# Nanobody substitutions against a DsrE/DsrF family protein

The target is an intracellular sulfur oxidation DsrE/DsrF family protein from Gammaproteobacteria.

Target sequence: MAITQLLIHAPTVDALKRAQNNARNLLKLEPDAQIEIVINGPATALAVTLSDEDILSRLVICRNSLQAQTLSAQDQVKQVDAAVQYLAHQQAKGWSYIRA

Starting nanobody, numbered sequentially rather than by an antibody scheme: QVQLVETGGGLVQPGGSLRLSCTASGFTFKKSWMYWVRQAPGKGLEWLSEINFLGNGKMYADSVKGRFTISRDNAKNTLYLQMNSLQPDDTAVYFCAKPENGGYAYLEDLAYWGQGTQVTVSS

The two are predicted to dock like this:
């Protein structure tokens, strides 16, 4: 029972818009897929405005990016110290990576 | 008032299995990240696993990955830990825990804890 584990990296606003659609499209084909949308850079400003609960459950926001832009994430959204570290760490554990 | 109550611990032989349950009340369970943590005799707290509020995102410590499975039933306000292939160094008190507001949290920021359930794996 091999479940897809995918990191969708969204460093820009346009990438985050695409990442949401990428996640939805994959879930139609693989409902059990584990998908994380990892946010840094300019995408952070869009990420903190999102409200779709399924998307929120999949977000991982870079805390350095939140601090640099003086933004606060929604309470339920996962934050990590640095997106670059998280992405490297998860790939070492076998997660697949795409840049949206 | 927040309450977390762990059950399902006990004595098991090496290679055995146990399923722990954590029954939650006093907060909106389906909106909260949930965690399993253990403390072996004379040791510090060890984070084991986390599960997001929808149950579609799970992570595990390397020490238990592949052997332990976290799950949740939001209709029953219950968190689970299925433990397979148990070894003597899995002997510990096992706690479920949550952060104050149900958001994502590191171990040091977990605010509410159950009283724990003892798991003993005999060598």
């Amino acid at each position: 029972m091999a479940i897809t584990q995918l990191l969708i990296h969204a460093p820009t606003v346009d990438a985050l818009k695409r990442a949401q659609n990428n996640a939805r499209n994959l879930l139609k084909l693989e409902p059990d897929a584990q998908i994380e949308i990892v946010i840094n850079g300019p995408a952070t400003a869009l990420a903190v405005t999102l409200s779709d609960e399924d998307i929120l459950s999949r977000l991982v926001i870079c805390r350095n990016s939140l601090q640099a832009q003086t933004l606060s994430a929604q309470d339920q959204v996962k934050q990590v110290d640095a997106a670059v570290q998280y992405l490297a760490h998860q790939q070492a554990k076998g997660w697949s990576y795409i840049r949206a | 008032q927040v309450q977390l109550v762990e059950t399902g611990g006990g004595l098991v032989q090496p290679g055995g299995s146990l399923r722990l349950s954590c029954t939650a009340s006093g907060f909106t369970f389906k909106k909260s990240w949930m965690y399993w943590v253990r403390q072996a005799p004379g040791k510090g707290l060890e984070w084991l696993s986390e599960i997001n509020f929808l149950g579609n995102g799970k992570m595990y410590a390397d020490s238990v990955k592949g052997r332990f499975t976290i799950s949740r039933d939001n209709a029953k306000n219950t968190l689970y830990l299925q433990m397979n292939s148990l070894q003597p160094d899995d002997t510990a008190v096992y706690f479920c825990a949550k952060p104050e507001n149900g958001g994502y949290a590191y171990l040091e920021d977990l605010a509410y804890w159950g009283q724990g359930t003892q798991v003993t794996v005999s060598s």

All structures here are predictions, and every change in binding is a computer model's assessment of them, not a measurement.

## 1. Gly102→Asn

What does Gly102→Asn do in the binder's CDR3?

Predicted affinity increases, and this mutant becomes the incumbent, the design that further substitutions build on. Glycine has no lasting contact, whereas asparagine hydrogen-bonds to the backbone of target Asp75 and rests against Asp75 and Gln76. Nearby, binder Tyr104 moves from target Lys78 to Arg63. A side chain that reaches the target probably helps, although this rearrangement may also contribute.

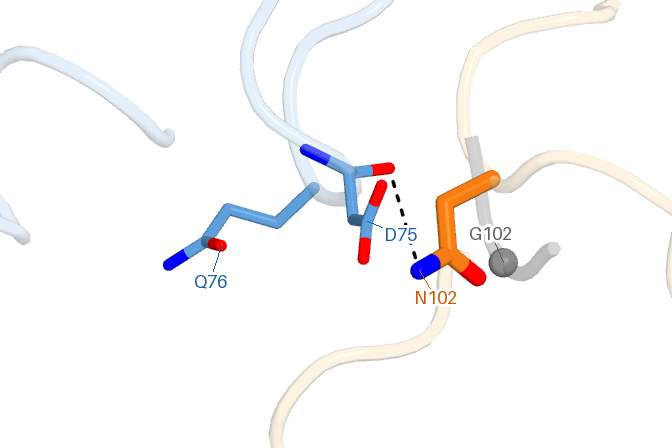
Gly102→Asn, with the old binder laid onto the new pose, shows the old residue in gray, the new in orange and target Asp75 and Gln76 in blue. The close-ups each come from a single predicted structure, whose polar contacts are dashed; some don't hold up in repeat predictions, and the text doesn't count them.

## 2. Glu50→Gln

How does the binder fare when Glu50→Gln removes a CDR2 charge?

Predicted binding is far weaker. Glu50 forms a salt bridge with target Lys78, which the similarly sized but neutral glutamine only grazes. The substitution also relieves a close approach of like charges with target Glu36, but the salt bridge appears to be worth much more.

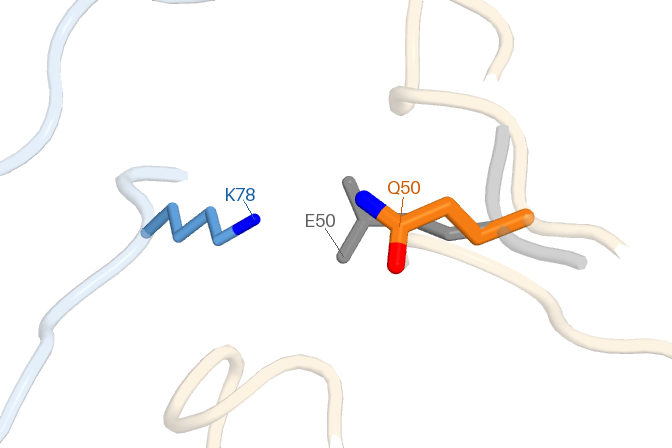
Glu50→Gln is shown beside target Lys78.

## 3. Trp33→Asp

What follows when Trp33→Asp puts a small acid in CDR1?

The substitution is predicted to be tolerated, with no gain, so Trp33 stays. Tryptophan lies against target Lys78 and hydrogen-bonds to the Gln76 backbone. Aspartate replaces these contacts with a salt bridge to Lys78. Lysine offers both a hydrocarbon stem and a charged tip, and engaging either seems to serve about equally here.

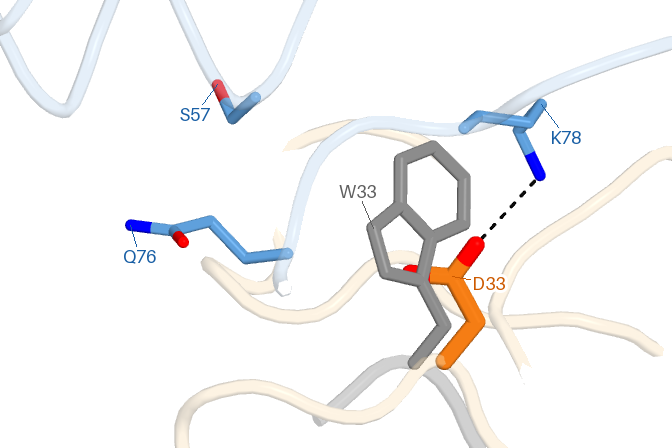
Trp33→Asp appears with target Ser57, Gln76 and Lys78.

## 4. Gly57→Glu

What is the effect of adding an acid to CDR2 with Gly57→Glu?

It is computed to be strongly unfavorable. Glycine merely brushes target Gln34. Glutamate packs against Gln34 and Ile35, hydrogen-bonds to the Ile35 backbone and forms a salt bridge with Arg58, but also approaches the target's acidic Glu36. Repulsion, or the cost of stripping water from a carboxylate, may outweigh the added contacts.

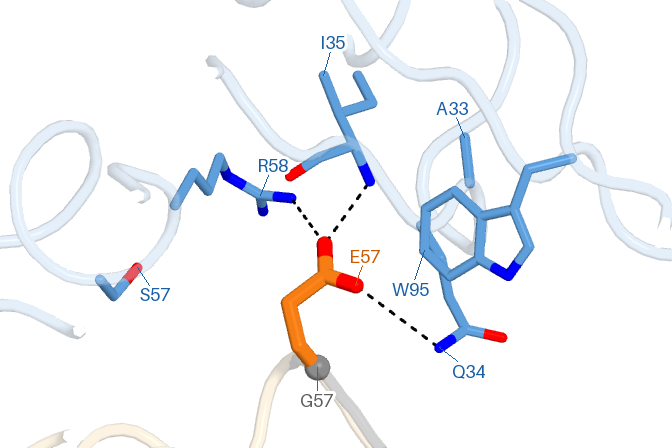
Gly57→Glu is drawn with target residues including Gln34, Ile35 and Arg58.

## 5. Asn52→Asp

Does Asn52→Asp, which turns a CDR2 amide into an acid, matter?

Predicted affinity decreases. Asn52 hydrogen-bonds to the backbone of target Ser57, while aspartate only sits against that residue, plausibly because it lacks the amide's hydrogen-bond donor. Binder Asn56 also loses its bonds to target Asp54 and Ser57, so the disturbance spreads along the loop.

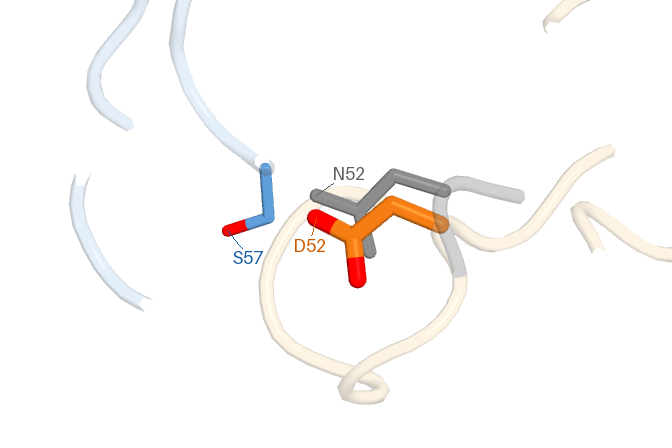
Asn52→Asp is shown next to target Ser57.

## 6. Gly103→Ser

What comes of giving CDR3 a hydroxyl through Gly103→Ser?

Predicted binding is essentially unchanged, and the incumbent stands. Glycine skims target Val77, Lys78 and Gln79, whereas serine hydrogen-bonds to Arg63. Meanwhile, binder Tyr104 leaves target Arg63 for Lys78, and binder Asn102 trades packing against target Gln76 for a backbone bond with Gln79. The gains and losses may simply cancel.

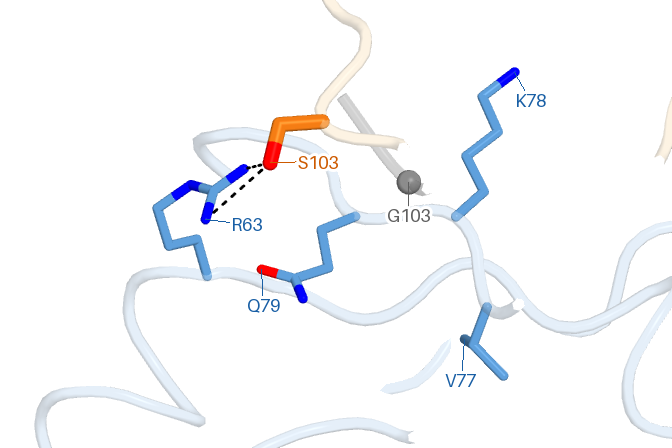
Gly103→Ser appears among target Arg63, Val77, Lys78 and Gln79.

## 7. Phe53→Trp/Asn56→His/Gly57→Asp

How does CDR2 respond to Phe53→Trp/Asn56→His/Gly57→Asp?

The combination is predicted to be tolerated, without displacing the incumbent. Trp53 keeps phenylalanine's packing against target Leu56, Ser57 and Gln76 and adds a hydrogen bond to Glu53. Binder His56 bonds to target Ser57 and Arg58, where asparagine bonds to Asp54 and Ser57.

Binder Asp57 lies near target Glu36 but forms a salt bridge with Lys78. An acid at 57 is therefore not always damaging in these predictions, though the accompanying substitutions could be masking a cost.

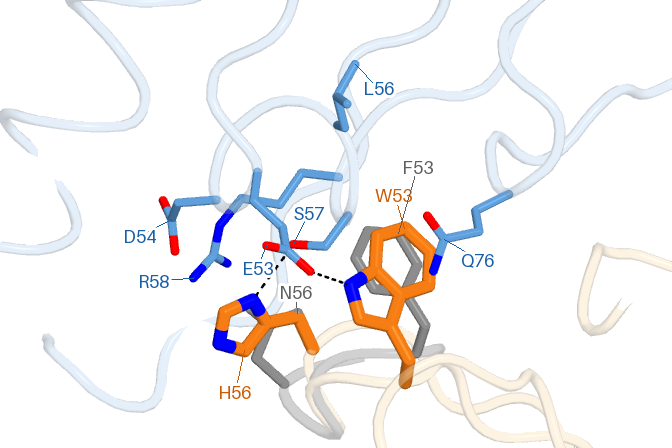
Phe53→Trp/Asn56→His is shown with target Glu53, Asp54, Leu56, Ser57, Arg58 and Gln76.

## 8. Tyr104→Gln

What happens when Tyr104→Gln removes a ring from CDR3?

Predicted affinity holds about level, and the substitution is not kept. Tyrosine leans on target Arg63, while glutamine makes only glancing contact with Arg63 and Gln79. The ring's packing therefore seems to contribute little.

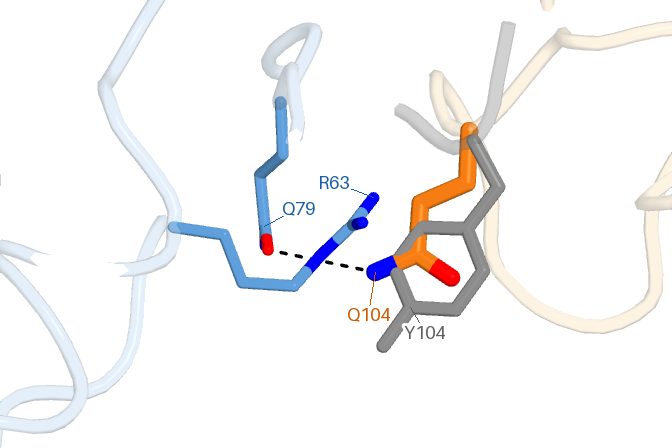
Tyr104→Gln is drawn beside target Arg63 and Gln79.

## 9. Glu50→Ile/Tyr106→Thr

How does Glu50→Ile/Tyr106→Thr, spanning CDR2 and CDR3, compare with the incumbent?

The pair is predicted to be severely damaging. Neither new residue holds a contact: isoleucine gives up the salt bridge to target Lys78, and threonine loses tyrosine's light touch on target Val80 and Gln85. Mutant 2 suggests that losing the bridge could suffice, but the share due to Thr106 is unknown.

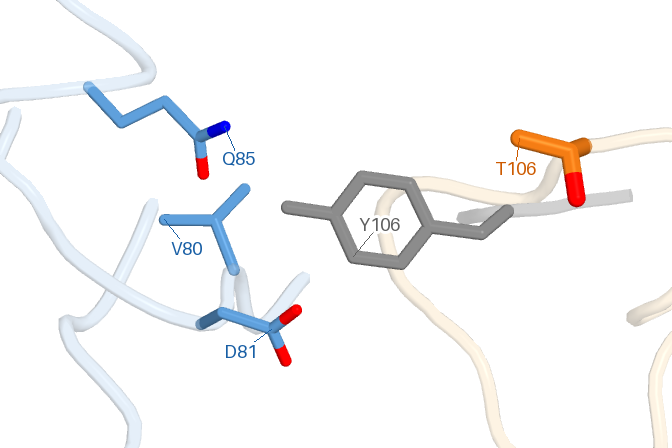
Tyr106→Thr appears with target Val80, Asp81 and Gln85.

## 10. Asn52→Met

What does a nonpolar side chain do in CDR2, as in Asn52→Met?

The change is computed to be highly unfavorable. The mutant cannot be placed reliably on the target, so its contacts are unknown. Methionine is longer and cannot reproduce asparagine's hydrogen bond to the target Ser57 backbone. Together with the aspartate result, this suggests a need for a compact donor.

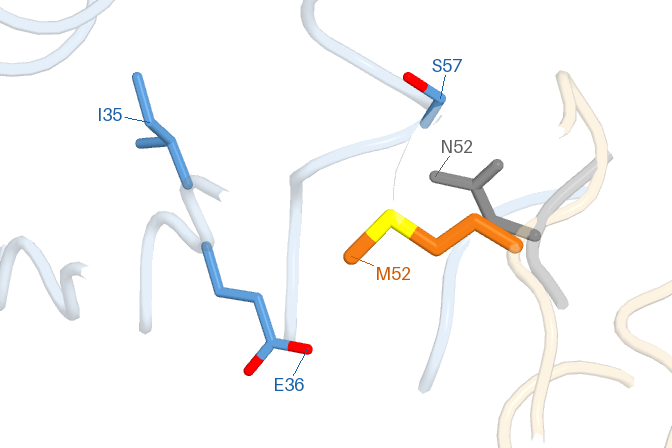
Asn52→Met is shown with target Ile35, Glu36 and Ser57.

## 11. Asn102→Arg

Does Asn102→Arg in CDR3 alter predicted binding?

It stays about the same, so Asn102 remains. Arginine gives up the contacts with target Asp75 and Gln76 and brings its positive charge near target Arg63. The contacts do not explain why this is tolerated, and they caution against attributing mutant 1's gain solely to its hydrogen bond.

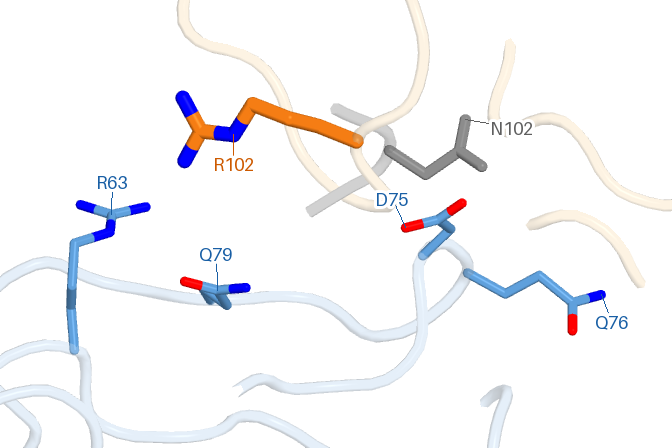
Asn102→Arg appears with target Arg63, Asp75, Gln76 and Gln79.

## 12. Phe53→Arg

What results when Phe53→Arg exchanges a CDR2 ring for a positive charge?

Predicted affinity decreases sharply, and no dependable bound arrangement emerges. In the incumbent, Phe53 nestles against target Leu56, Ser57 and Gln76. A flexible, charged side chain is probably a poor replacement for a flat, nonpolar face on this patch.

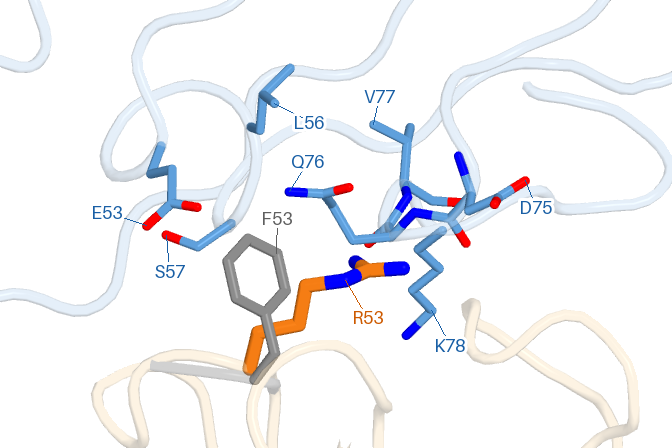
Phe53→Arg, laid onto the earlier design's pose, is shown with target residues including Leu56, Ser57 and Gln76.

## 13. Gly103→Phe/Tyr104→Phe

How do the adjacent CDR3 substitutions Gly103→Phe/Tyr104→Phe fare?

They are predicted to be advantageous, and both join Asn102 in the new incumbent. Where glycine hardly meets the target, Phe103 covers its Arg63, Gln79, Val80 and Asp81. Binder position 104 exchanges packing against target Arg63 for a backbone-to-backbone hydrogen bond with Gln79, while binder Asn102 loses some packing. Broader coverage and backbone pairing could each help, and neither substitution is tested alone.

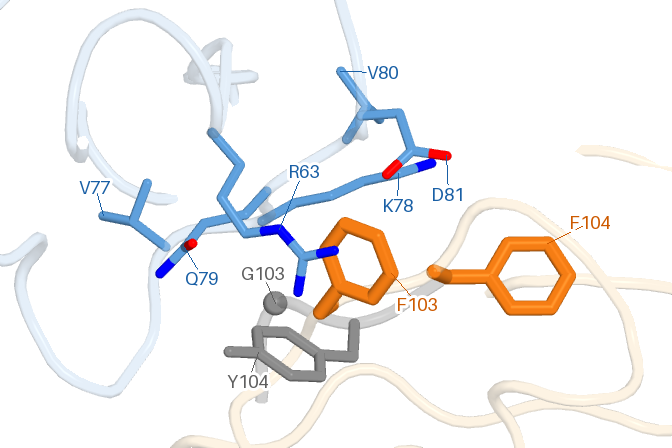
Gly103→Phe/Tyr104→Phe is drawn with target Arg63 and Val77 through Asp81.

## 14. Leu54→Ile/Asn102→Gln/Phe103→Lys

What does Leu54→Ile/Asn102→Gln/Phe103→Lys do across CDR2 and CDR3?

Predicted binding is much weaker. Ile54 touches target Ser57 as leucine does. Binder Gln102 still bonds to target Asp75 and Gln79 and also reaches the Ala73 backbone. Binder Lys103, however, retains only target Arg63 among phenylalanine's partners. Lost coverage is a plausible cause, but it cannot be separated from the other changes.

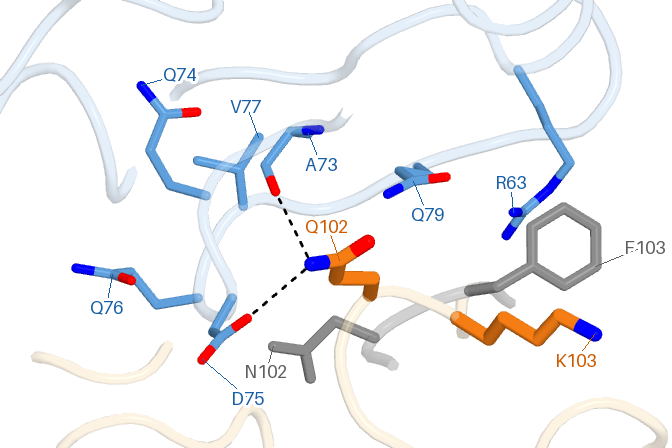
Asn102→Gln/Phe103→Lys appears with target residues including Arg63, Ala73, Asp75 and Gln79.

## 15. Leu54→Asp/Phe103→Tyr/Tyr106→Asn

How does Leu54→Asp/Phe103→Tyr/Tyr106→Asn affect the same loops?

This mutant is computed to be very unfavorable. Tyr103 preserves the ring's packing and adds a hydrogen bond to target Asp81, so the cost more likely lies elsewhere. Binder Asp54 hydrogen-bonds to target Ser57, leucine's packing partner, but places a negative charge near the target's own Asp54. The shorter binder Asn106 loses tyrosine's hydrogen bond to target Gln85. Either could be responsible.

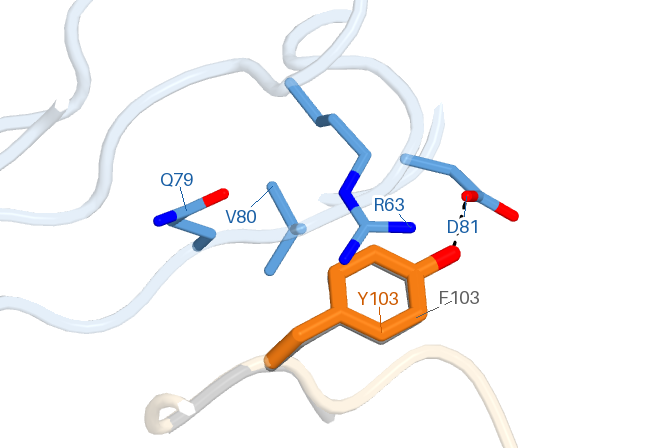
Phe103→Tyr is shown with target Arg63, Gln79, Val80 and Asp81.

## 16. Met59→Ser/Phe103→Arg/Ala105→Ser

What happens when Met59→Ser/Phe103→Arg/Ala105→Ser makes CDR2 and CDR3 more polar?

Predicted binding is stronger, and all three substitutions pass into the incumbent. Alanine scarcely reaches target Asp81, whereas binder Ser105 packs against it and hydrogen-bonds to its backbone. Binder Arg103 keeps contact with target Arg63 and Gln79 but not Val80 or Asp81, and binder Ser59 loses methionine's contact with target Trp95.

The gain comes despite like charges meeting: binder Arg103 with target Arg63, and binder Asp109 with target Asp81. The new hydrogen bond may offset these costs, but no single substitution can be credited.

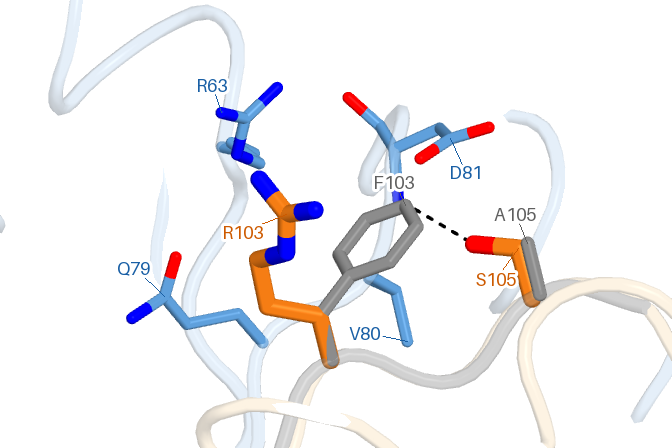
Phe103→Arg/Ala105→Ser is drawn with target Arg63, Gln79, Val80 and Asp81.

## 17. Phe53→Leu

How does an aliphatic side chain perform in CDR2 with Phe53→Leu?

A large decrease in predicted affinity follows. Leucine still meets target Ser57 and Gln76 but no longer Leu56, and binder Trp33 loses its hydrogen bond to the target Gln76 backbone. Since arginine also fares badly and tryptophan is tolerated in combination, this position seems to need an aromatic ring, beyond hydrophobicity alone.

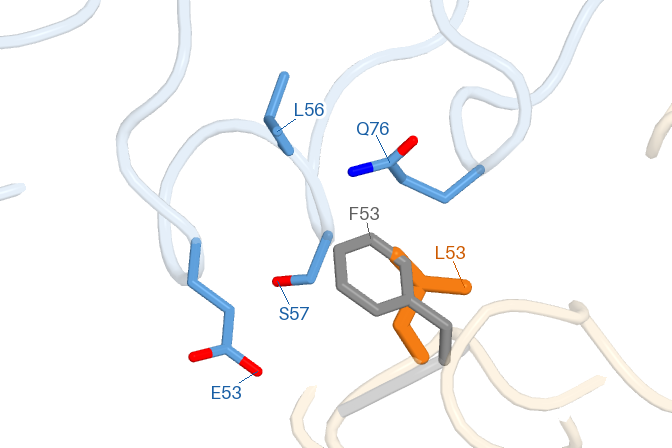
Phe53→Leu appears beside target Glu53, Leu56, Ser57 and Gln76.

## 18. Asn56→Tyr/Ser105→Tyr/Tyr106→His

What is the result of Asn56→Tyr/Ser105→Tyr/Tyr106→His in CDR2 and CDR3?

The set is predicted to be heavily damaging. Tyr56 gives up asparagine's hydrogen bonds to target Asp54 and Ser57, bonding through its backbone to Gln34 instead. Binder Tyr105 leaves target Asp81 for Gln85, while binder His106 loses tyrosine's hold on that glutamine. Bulky rings may fit poorly where short polar side chains bond, though the individual effects are unresolved.

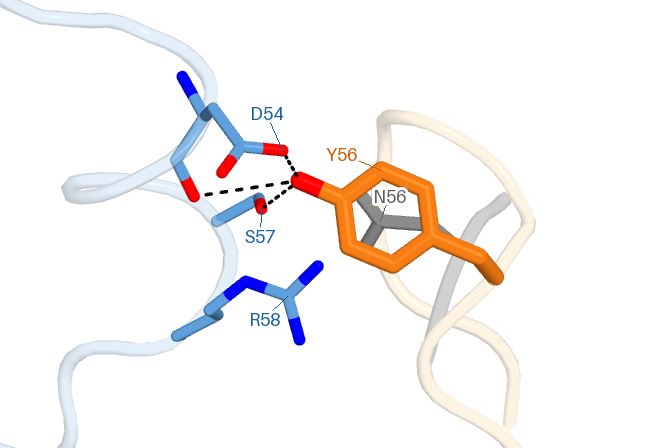
Asn56→Tyr is shown with target Asp54, Ser57 and Arg58.

## What the target wants from a binder

The best design is mutant 16, which carries Met59→Ser/Gly102→Asn/Gly103→Arg/Tyr104→Phe/Ala105→Ser relative to the start. Its predicted binding is far stronger than the starting nanobody's, and its interface is modelled with confidence.

Final sequence: QVQLVETGGGLVQPGGSLRLSCTASGFTFKKSWMYWVRQAPGKGLEWLSEINFLGNGKSYADSVKGRFTISRDNAKNTLYLQMNSLQPDDTAVYFCAKPENNRFSYLEDLAYWGQGTQVTVSS

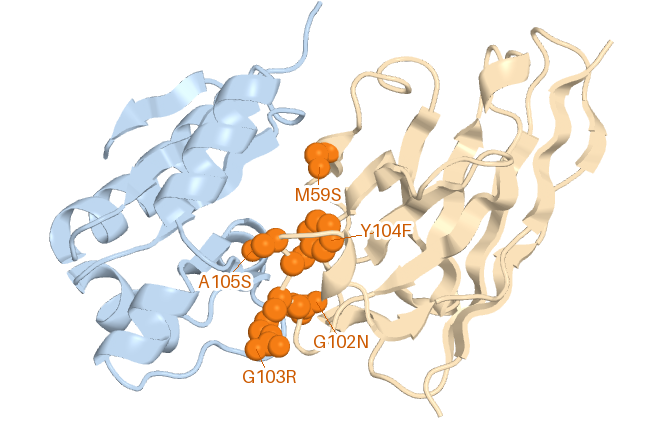
The final complex shows the target in pale blue and the binder in pale orange, with side chains that differ from the start as orange spheres.

In the binder's CDR2, the predictions favor an acid at 50 to pair with target Lys78, a compact amide at 52 for the target Ser57 backbone, and an aromatic ring at 53 against target Leu56, Ser57 and Gln76. Combined substitutions give weaker support for keeping binder Leu54 and a hydrogen-bonding Asn or His at 56. In CDR1, either Trp or Asp at 33 can engage target Lys78.

In CDR3, they favor hydrogen bonds to the target backbone at Asp75, Gln79 and Asp81, supplied by binder Asn102, the Phe104 backbone and Ser105, with Tyr106 reaching target Gln85. Positions 102 and 104 allow some variety, and Phe or Arg at 103 features in favorable combinations.

The predictions argue against neutralizing binder Glu50, putting Asp or Met at 52, removing the ring at 53 or placing Glu at 57. Less certainly, they disfavor an acid at 54 and replacements for Tyr106.